# Mutating a Minibinder Against the CheY-like Protein of *Nitrosarchaeum limnium*

The target is a putative chemotaxis protein CheY from *Candidatus* Nitrosarchaeum limnium.

Target sequence: MGITAIIIEDDYELCEVEKELLELNEIVVLAIGNNGQEAVELYQKFKPDIVLMDVRMPNYDGIYGIENIRKFDPKSKIIMITAESNDDTIQKINELKASALILKPFDAAKLFKTIDGLFSKTEI

Starting binder sequence: QEEEEESAEDFVERLEELFEIAEQFAKYYGAPPEEFEEFYREFQRLKERIRRSDDSRTRRAILREFLRLIKEFLREIIEERRRQ

A model of the two together, with the target as the first chain:
């Protein structure tokens, strides 16, 4: 069984591209959510190896999602994705110790290098 | 209510975002320039079809068509590189 993931993104078309890319690289996408509250619910239900989560979403954003997942799973592996590079958002994500932050439009090499880095200790 | 209404230009912007993402992935996998050129032509045709359309159902169908093209394009590029 390969690495499992959930995708948390409110843009349906982007989700479809992200899912296809992950699956072509043998990552199993267990579920897709559209906001930070769904991120928490889906994380609890599926216990994925990683979460790919957009920072900016209506209602419950990615900051809400990481804050609440980390309350019950401090070791969760959460990759945050954002179109925005403003200092306040980046600082908040760093304070929440996201596993990684990737800017849109993201580089596939950086994404998969990041994923490999999160699991590198288990290679040995 | 107006911010959520989908104009032709809103759909064009979505196509442009999706194209940029697909282009980044194709470059990562080393797609030859000829494959980009053909994909780019399809992208431009779909943008023009959106602009000529008067109705959101047609524009959504065009967006779905582009999603299929992206998935097929990425699949072909990745499979080609795995054979090599």
């Amino acid at each position: 069984m390969g690495i499992t993931a959930i995708i948390i993104e409110d843009d349906y078309e982007l989700c479809e591209v992200e899912k296809e890319l992950l699956e072509l690289n043998e990552i199993v996408v267990l579920a897709i959510g559209n906001n930070g509250q769904e991120a928490v619910e889906l994380y609890q239900k599926f216990k994925p190896d990683i979460v790919l989560m957009d920072v900016r979403m209506p209602n419950y954003d990615g900051i809400y999602g990481i804050e609440n997942i980390r309350k019950f799973d401090p070791k969760s592996k959460i990759i945050m994705i954002t179109a925005e590079s403003n200092d306040d958002t980046i600082q908040k994500i760093n304070e929440l110790k996201a596993s990684a932050l990737i800017l849109k439009p993201f580089d596939a090499a950086k994404l998969f290098k990041t994923i490999d880095g999160l699991f590198s200790k288990t290679e040995i | 209510q107006e911010e959520e209404e989908e104009s032709a230009e809103d759909f064009v912007e979505r196509l442009e975002e999706l194209f940029e993402i697909a282009e980044q992935f194709a470059k990562y996998y080393g797609a030859p320039p000829e494959e980009f050129e053909e994909f780019y032509r399809e992208f431009q045709r779909l943008k023009e079809r959106i602009r000529r359309s008067d109705d959101s159902r047609t524009r959504r169908a065009i967006l779905r068509e582009f999603l299929r093209l992206i998935k097929e394009f990425l699949r072909e590029i990745i499979e080609e590189r795995r054979r090599q």

The structures described here are computed models, and whether each mutation helps, hurts or leaves binding unchanged was likewise judged by computation, not by experiment.

## I70->L

I70 lies on the binder's third helix, where it packs against V17 of the target. The mutation I70->L keeps the side chain nonpolar and the same size, changing only where it branches.

This mutant is predicted to be strongly beneficial, and it becomes the running best. L70 still packs on target V17, and binder Q24, on helix 1, now touches target D107. The differently branched side chain probably suits the nonpolar surface at V17 better, although the listed contacts change too little to account for so large a gain.

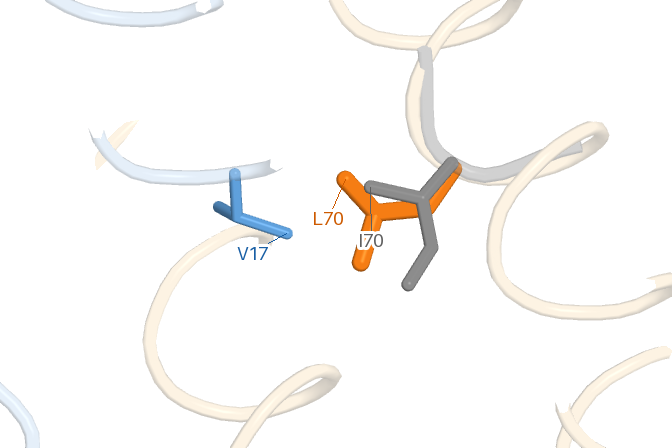
I70->L beside target V17, with the old side chain in gray, the new one in orange and the target residue in blue. These views use one predicted model apiece and draw its polar contacts as dashes; the discussion ignores those that don't recur across predictions.

## K71->L

Next to L70 on helix 3, K71 packs on target E16 and E20 and forms a salt bridge with E16. The mutation K71->L exchanges a long, positively charged side chain for a nonpolar one.

The mutation is predicted to be deleterious, so the running best keeps K71. In the model, L71 packs on E16, V17 and E20, while binder Y28 gains contact with A108 and R82 hydrogen-bonds to the backbone of L24. Those additions do not make up the difference, perhaps because leucine cannot answer the negative charge of E16.

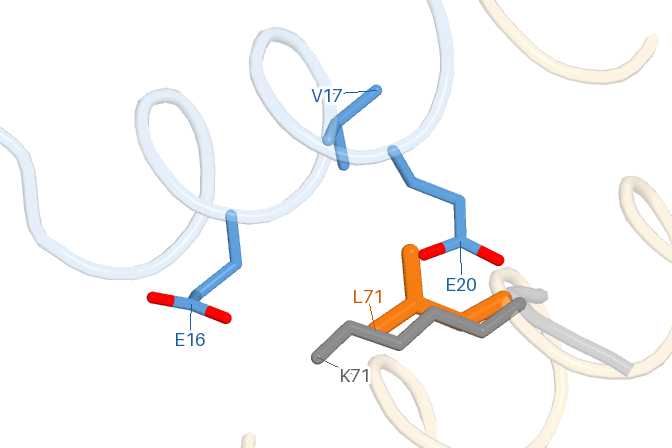
K71->L with target residues E16, V17 and E20.

## L18->Y

L18, on helix 1, packs on target E13. The mutation L18->Y brings in a larger, aromatic side chain that carries a hydroxyl group.

Binding is predicted to weaken greatly, and the mutant is set aside. Y18 nonetheless gains a hydrogen bond to D11 and packs on both E13 and L14, while binder K71 loses its packing on E20. One possible reason is that the bulkier ring disturbs its surroundings; the contacts at position 18 itself would not suggest a loss.

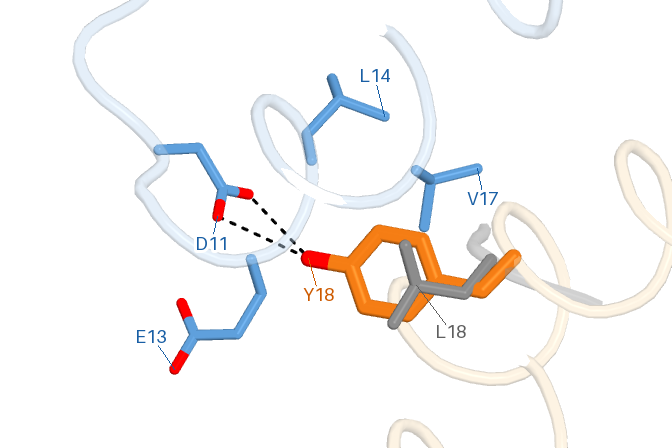
L18->Y with target residues D11, E13, L14 and V17.

## E17->Q / L18->E / E20->V

These three mutations cluster on helix 1. E17 sits close to target D11, a pairing of like charges; L18 packs on E13; and E20 packs on P105. The mutant removes the charge at 17, adds one at 18 and makes position 20 nonpolar.

The combination is predicted to be severely deleterious, and the running best is unchanged. The model no longer places the binder reliably, so no new contacts can be read from it. L18->E would set a negative charge near negative E13, a plausible source of trouble, but the three effects cannot be separated here.

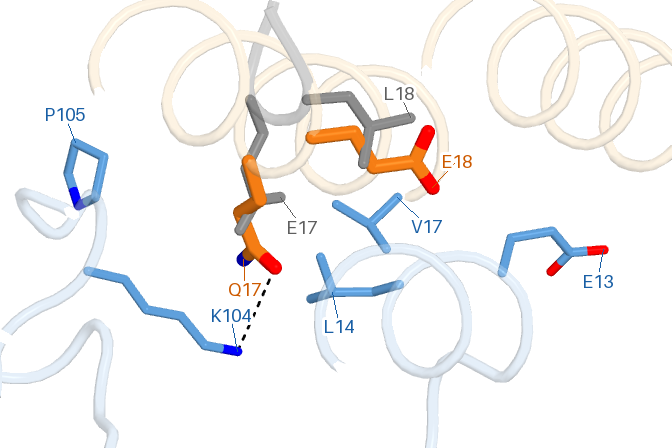
L18->E and E17->Q with target residues E13, L14, V17, K104 and P105.

## R14->K

R14, also on helix 1, forms a salt bridge with target E13 in the running best. The mutation R14->K preserves the positive charge on a different side chain.

The change is predicted to be beneficial, and K14 is carried forward. Its salt bridge is now with D11 instead of E13. Either way a positive charge meets an acidic patch, which fits the chemistry; why lysine should do better than arginine is not evident from the contacts.

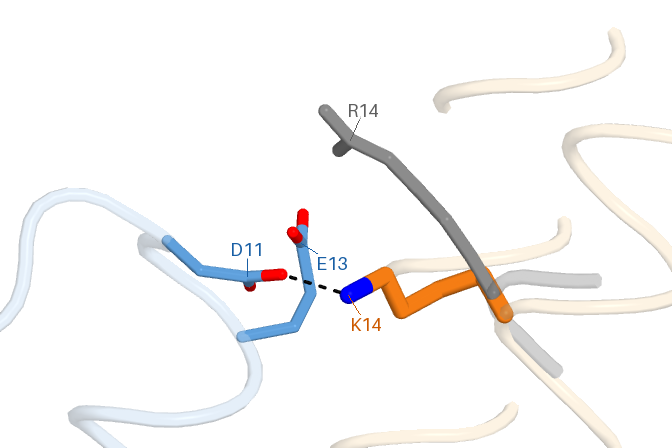
R14->K with target residues D11 and E13.

## L74->P

L74, on helix 3, packs on target L21. The mutation L74->P keeps a nonpolar side chain but introduces proline, which lacks the backbone hydrogen that helices normally use for hydrogen bonding.

This mutant is predicted to weaken binding greatly, and L74 stays. P74 packs on L24 instead. Binder F25 gains V17 but loses A108, Y28 gains a hydrogen bond to N25 and packing on A108, I21 loses F106, and R75 loses its packing on E20. The likely reason is proline's poor fit within a helix, which could disturb more than one contact.

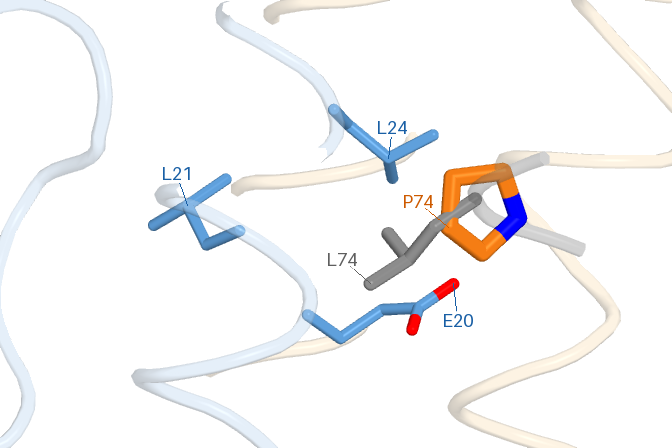
L74->P with target residues E20, L21 and L24.

## K71->L, with K14 in place

The same mutation is now tried on the newer running best. K71 again packs on target E20 and holds a salt bridge with E16.

K71->L is once more predicted to be deleterious, and it is not kept. L71 packs on E16, V17 and E20, and binder Y28 gains A108. The repeat fits the earlier inference: extra nonpolar contact seems not to repay the lost charge pairing with E16.

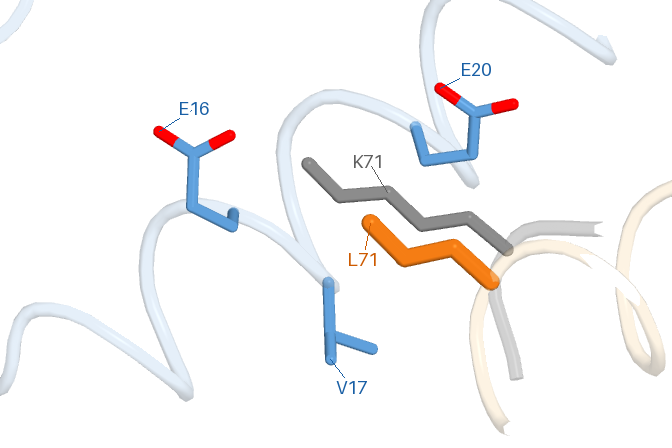
K71->L, in the binder carrying K14, with target residues E16, V17 and E20.

## E20->I

E20 on helix 1 packs on target P105. The mutation E20->I replaces an acidic side chain with a nonpolar, branched one.

Its predicted effect is neutral, so the running best remains as it was. I20 packs on P105 just as E20 does. The simplest reading is that this spot needs neither the charge nor a more nonpolar side chain.

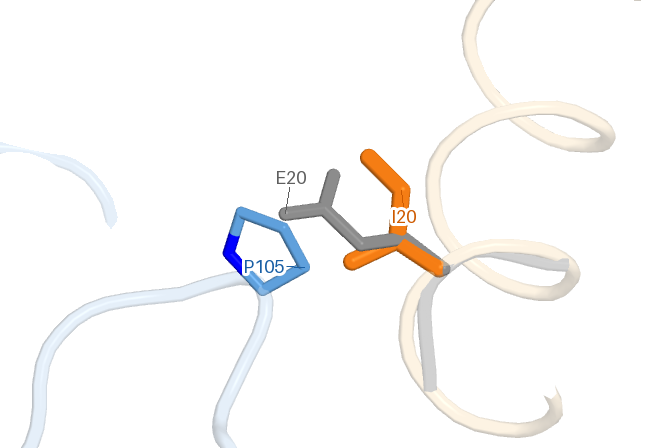
E20->I beside target P105.

## K14->H / E17->R / Y28->V

All three residues are on helix 1. K14 forms a salt bridge with target D11, E17 sits near that same aspartate with a like charge, and Y28 packs on A109. The mutant puts histidine at 14, reverses the charge at 17 and removes the aromatic ring at 28.

Together they are predicted to be strongly deleterious, and none is retained. H14 packs on D11 and hydrogen-bonds to it, R17 makes only marginal contact with D11, and V28 still reaches A109. Binder I21 loses F106. Losing the tyrosine ring may matter, but this mutant alone cannot assign the blame.

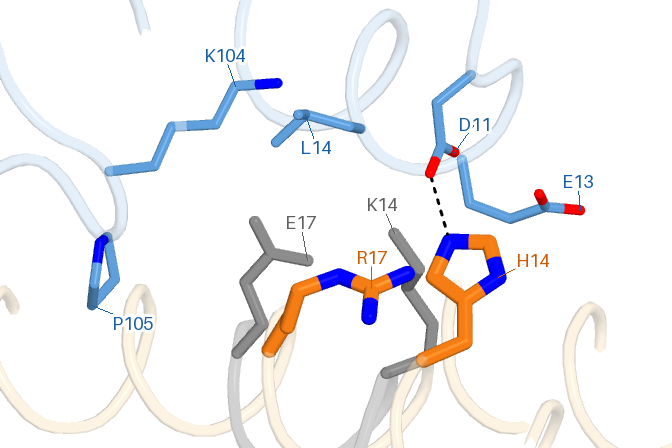
E17->R and K14->H with target residues D11, E13, L14, K104 and P105.

## K14->H

Here the histidine mutation stands alone, replacing K14 and its salt bridge with target D11.

The prediction is neutral, and K14 remains in the running best. H14 hydrogen-bonds to D11, binder L18 gains packing on L14, and E17 is no longer listed close to D11. A polar link to D11 survives, which may explain the even result. It also suggests that the previous mutant's trouble comes mainly from E17->R, Y28->V or their combination.

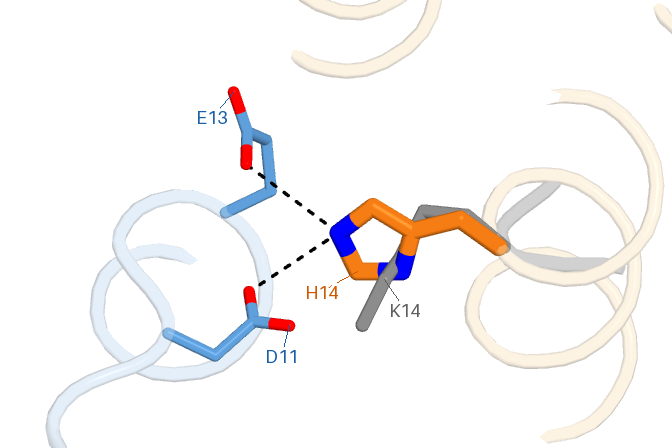
K14->H with target residues D11 and E13.

## K14->L / F25->L / R75->L

K14 forms a salt bridge with target D11, F25 on helix 1 packs on L21 and A108, and R75 on helix 3 packs on E20 and forms a salt bridge with it. The mutant makes all three leucine.

A large loss of binding is predicted, and the running best stands. The model gives no dependable placement for the new side chains. Two positive charges facing acidic residues disappear along with an aromatic ring, a reasonable explanation for the whole, though not for any one mutation.

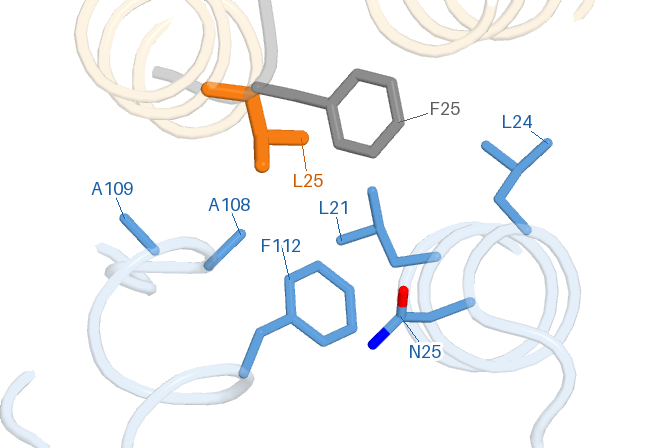
F25->L with target residues L21, L24, N25, A108, A109 and F112.

## Y28->L / E42->D / K71->L

Y28 packs on target A109, and K71 packs on E20 and forms its salt bridge with E16. E42, on helix 2, has no steady contact with the target. The mutant combines two changes to leucine with a shorter acidic side chain at 42.

The set is predicted to be deleterious and is not adopted. L28 still packs on A109, and L71 packs on V17 and E20, but binder L70 loses V17 and L74 loses L21. K71->L was unfavorable by itself, so the lost charge pairing probably contributes; the shares of the other two remain unknown.

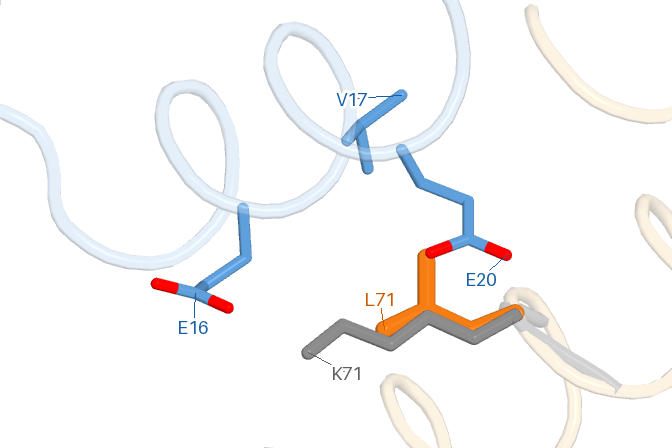
K71->L, from the mutant with Y28->L and E42->D, with target residues E16, V17 and E20.

## Q24->S

Q24, on helix 1, packs on target D107. The mutation Q24->S substitutes a much smaller side chain that is still polar.

This one is predicted to strengthen binding, and S24 joins the running best. It keeps its packing on D107 and adds a side-chain hydrogen bond to the backbone of A108, while binder R75 loses packing on E20. The new hydrogen bond, made possible by a compact polar group, is the likeliest reason.

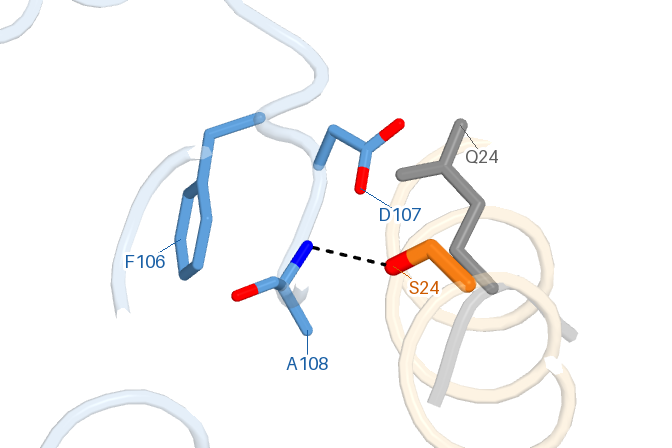
Q24->S with target residues F106, D107 and A108.

## F25->Y / K71->L / R81->A

F25 packs on target L21, A108 and F112. K71 packs on E16 and E20 and forms a salt bridge with E16, while R81 on helix 3 has no steady target contact. The mutant adds a hydroxyl group at 25 and removes the positive charges at 71 and 81.

Predicted binding is weaker, and the running best does not change. Y25 keeps L21 and A108 but not F112; L71 packs on V17 and E20. Binder R60 and R64 gain salt bridges with E13, and R64 also packs on Y12. The loss at K71 may again outweigh these gains, but the effect of F25->Y is not isolated.

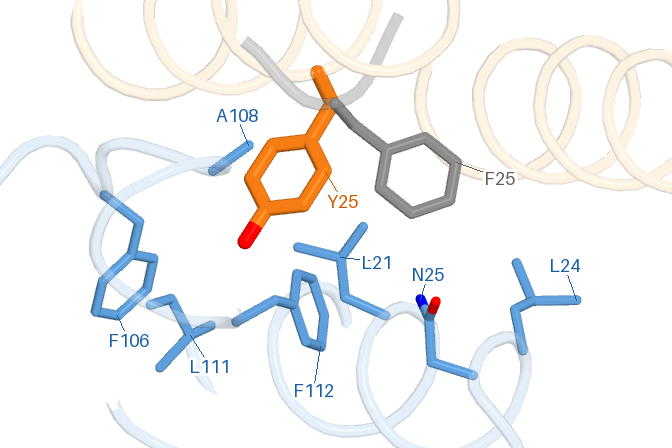
F25->Y with target residues L21, L24, N25, F106, A108, L111 and F112.

## V12->A

V12 is on helix 1 and makes no steady contact with the target. The mutation V12->A trims a nonpolar side chain.

The predicted effect is neutral, and V12 is kept. A12 makes no steady contact either, which agrees with a position that matters little to the interface.

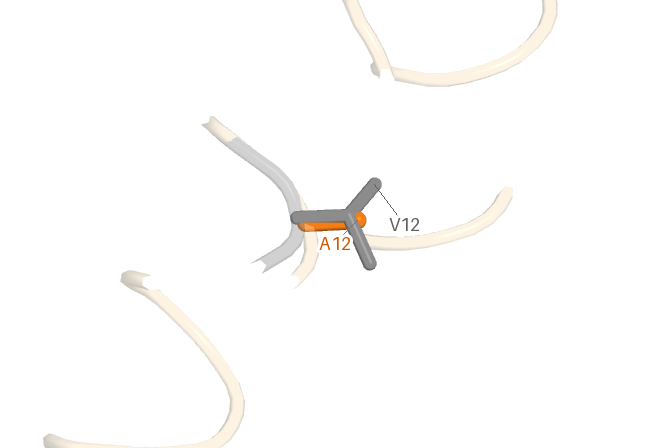
V12->A, with no target residue close enough to be drawn.

## E17->S / Y29->K / K71->L

E17 packs on target P105 and lies close to D11, like charge near like charge. Y29, on helix 1, hydrogen-bonds to N25, and K71 has its familiar packing on E16 and E20 and salt bridge with E16. The mutant places a small polar residue at 17, a positive one at 29 and a nonpolar one at 71.

The trio is predicted to be beneficial and becomes the running best. S17 only grazes P105, K29 retains the hydrogen bond to N25, and L71 packs on V17 and E20. Binder I21 gains P105, and R75 regains packing on E20. Relief of the repulsion between E17 and D11 may help. Since K71->L alone was unfavorable on earlier backgrounds, the gain probably depends on its partners.

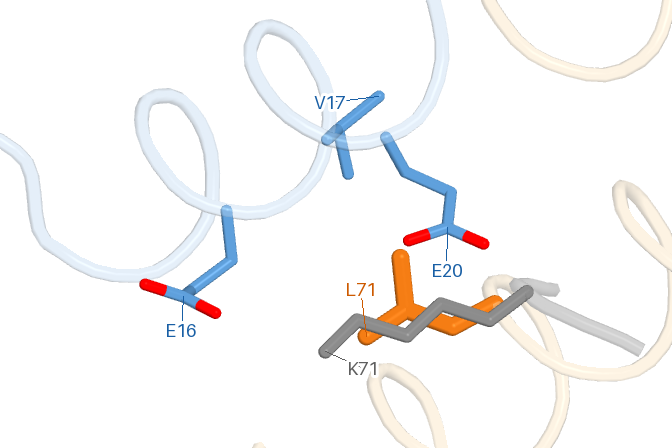
K71->L, from the mutant with E17->S and Y29->K, with target residues E16, V17 and E20.

## I21->F

I21, on helix 1, packs on target P105 and F106. The mutation I21->F enlarges the side chain and makes it aromatic.

It is predicted to be strongly deleterious, and I21 stays. F21 touches more of the target, namely L14, V17, P105 and F106, and binder Y28 gains A108. However, L18 loses L14 and L71 loses V17. The larger ring may be crowding its neighbors out of their places.

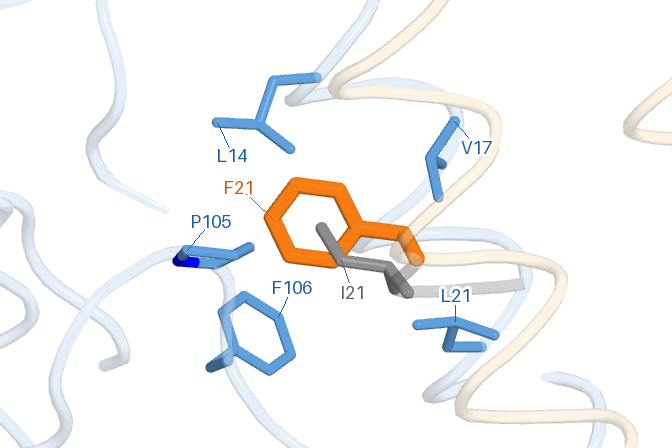
I21->F with target residues L14, V17, L21, P105 and F106.

## L74->S

L74 now packs on target E20 and L21. The mutation L74->S leaves a small polar side chain where a larger nonpolar one was.

The outcome is predicted to be neutral, and L74 is retained. S74 has only slight contact with L21 and L24, while binder R60 gains a salt bridge with E13. That new charge pairing may offset the lost packing.

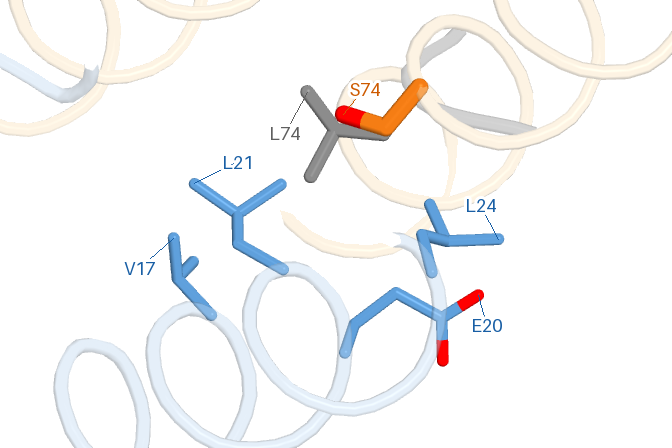
L74->S with target residues V17, E20, L21 and L24.

## The best design

The overall best is the E17->S / Y29->K / K71->L mutant, which also carries I70->L, R14->K and Q24->S. It is predicted to bind far better than the starting binder.

Final binder sequence: QEEEEESAEDFVEKLESLFEIAESFAKYKGAPPEEFEEFYREFQRLKERIRRSDDSRTRRAILREFLRLLLEFLREIIEERRRQ

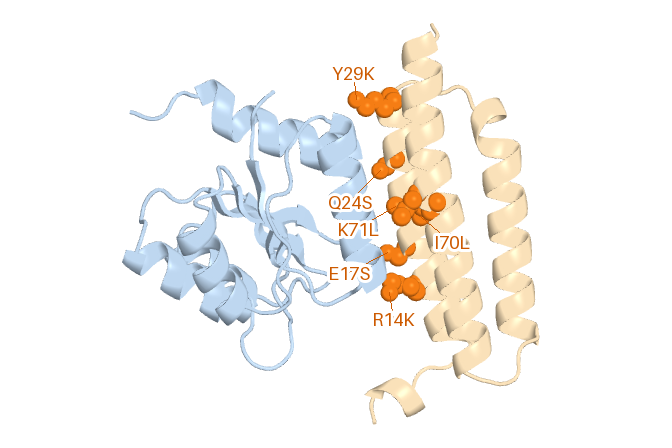
The whole final complex, with the target in pale blue, the binder in pale orange and the side chains that differ from the start as orange spheres.

## What this target wants from a binder

The predictions favor two binder helices that match nonpolar side chains to the target's nonpolar patches and positive ones to its acidic residues. On helix 3, leucine at 70 is preferred to isoleucine against V17. On helix 1, L18 and I21 are best left alone: tyrosine at 18 and phenylalanine at 21 each cost a great deal despite adding contacts. F25 and Y28 appear valuable beside L21, A108 and A109, but they were changed only in combinations, so their individual worth is unsettled.

Near D11 and E13, position 14 wants a side chain that can pair with acid; lysine is favored over arginine, and histidine holds level with lysine. R75 plausibly does similar work at E20, though it was never tested alone. Position 24 favors a small polar residue that can reach the backbone of A108. At 29, both tyrosine and lysine can hydrogen-bond to N25.

Position 71 depends on context: lysine is better when it is the only residue in question, yet leucine belongs to the best combination. Serine at 17 belongs there too, and avoiding a negative charge beside D11 is sensible but unproven. Positions 12 and 20 tolerate the single changes tried, and 74 accepts serine but not proline. The main things to avoid are proline within the helix at 74, oversized side chains at 18 and 21, and wholesale removal of the positive charges that face the target's acidic residues.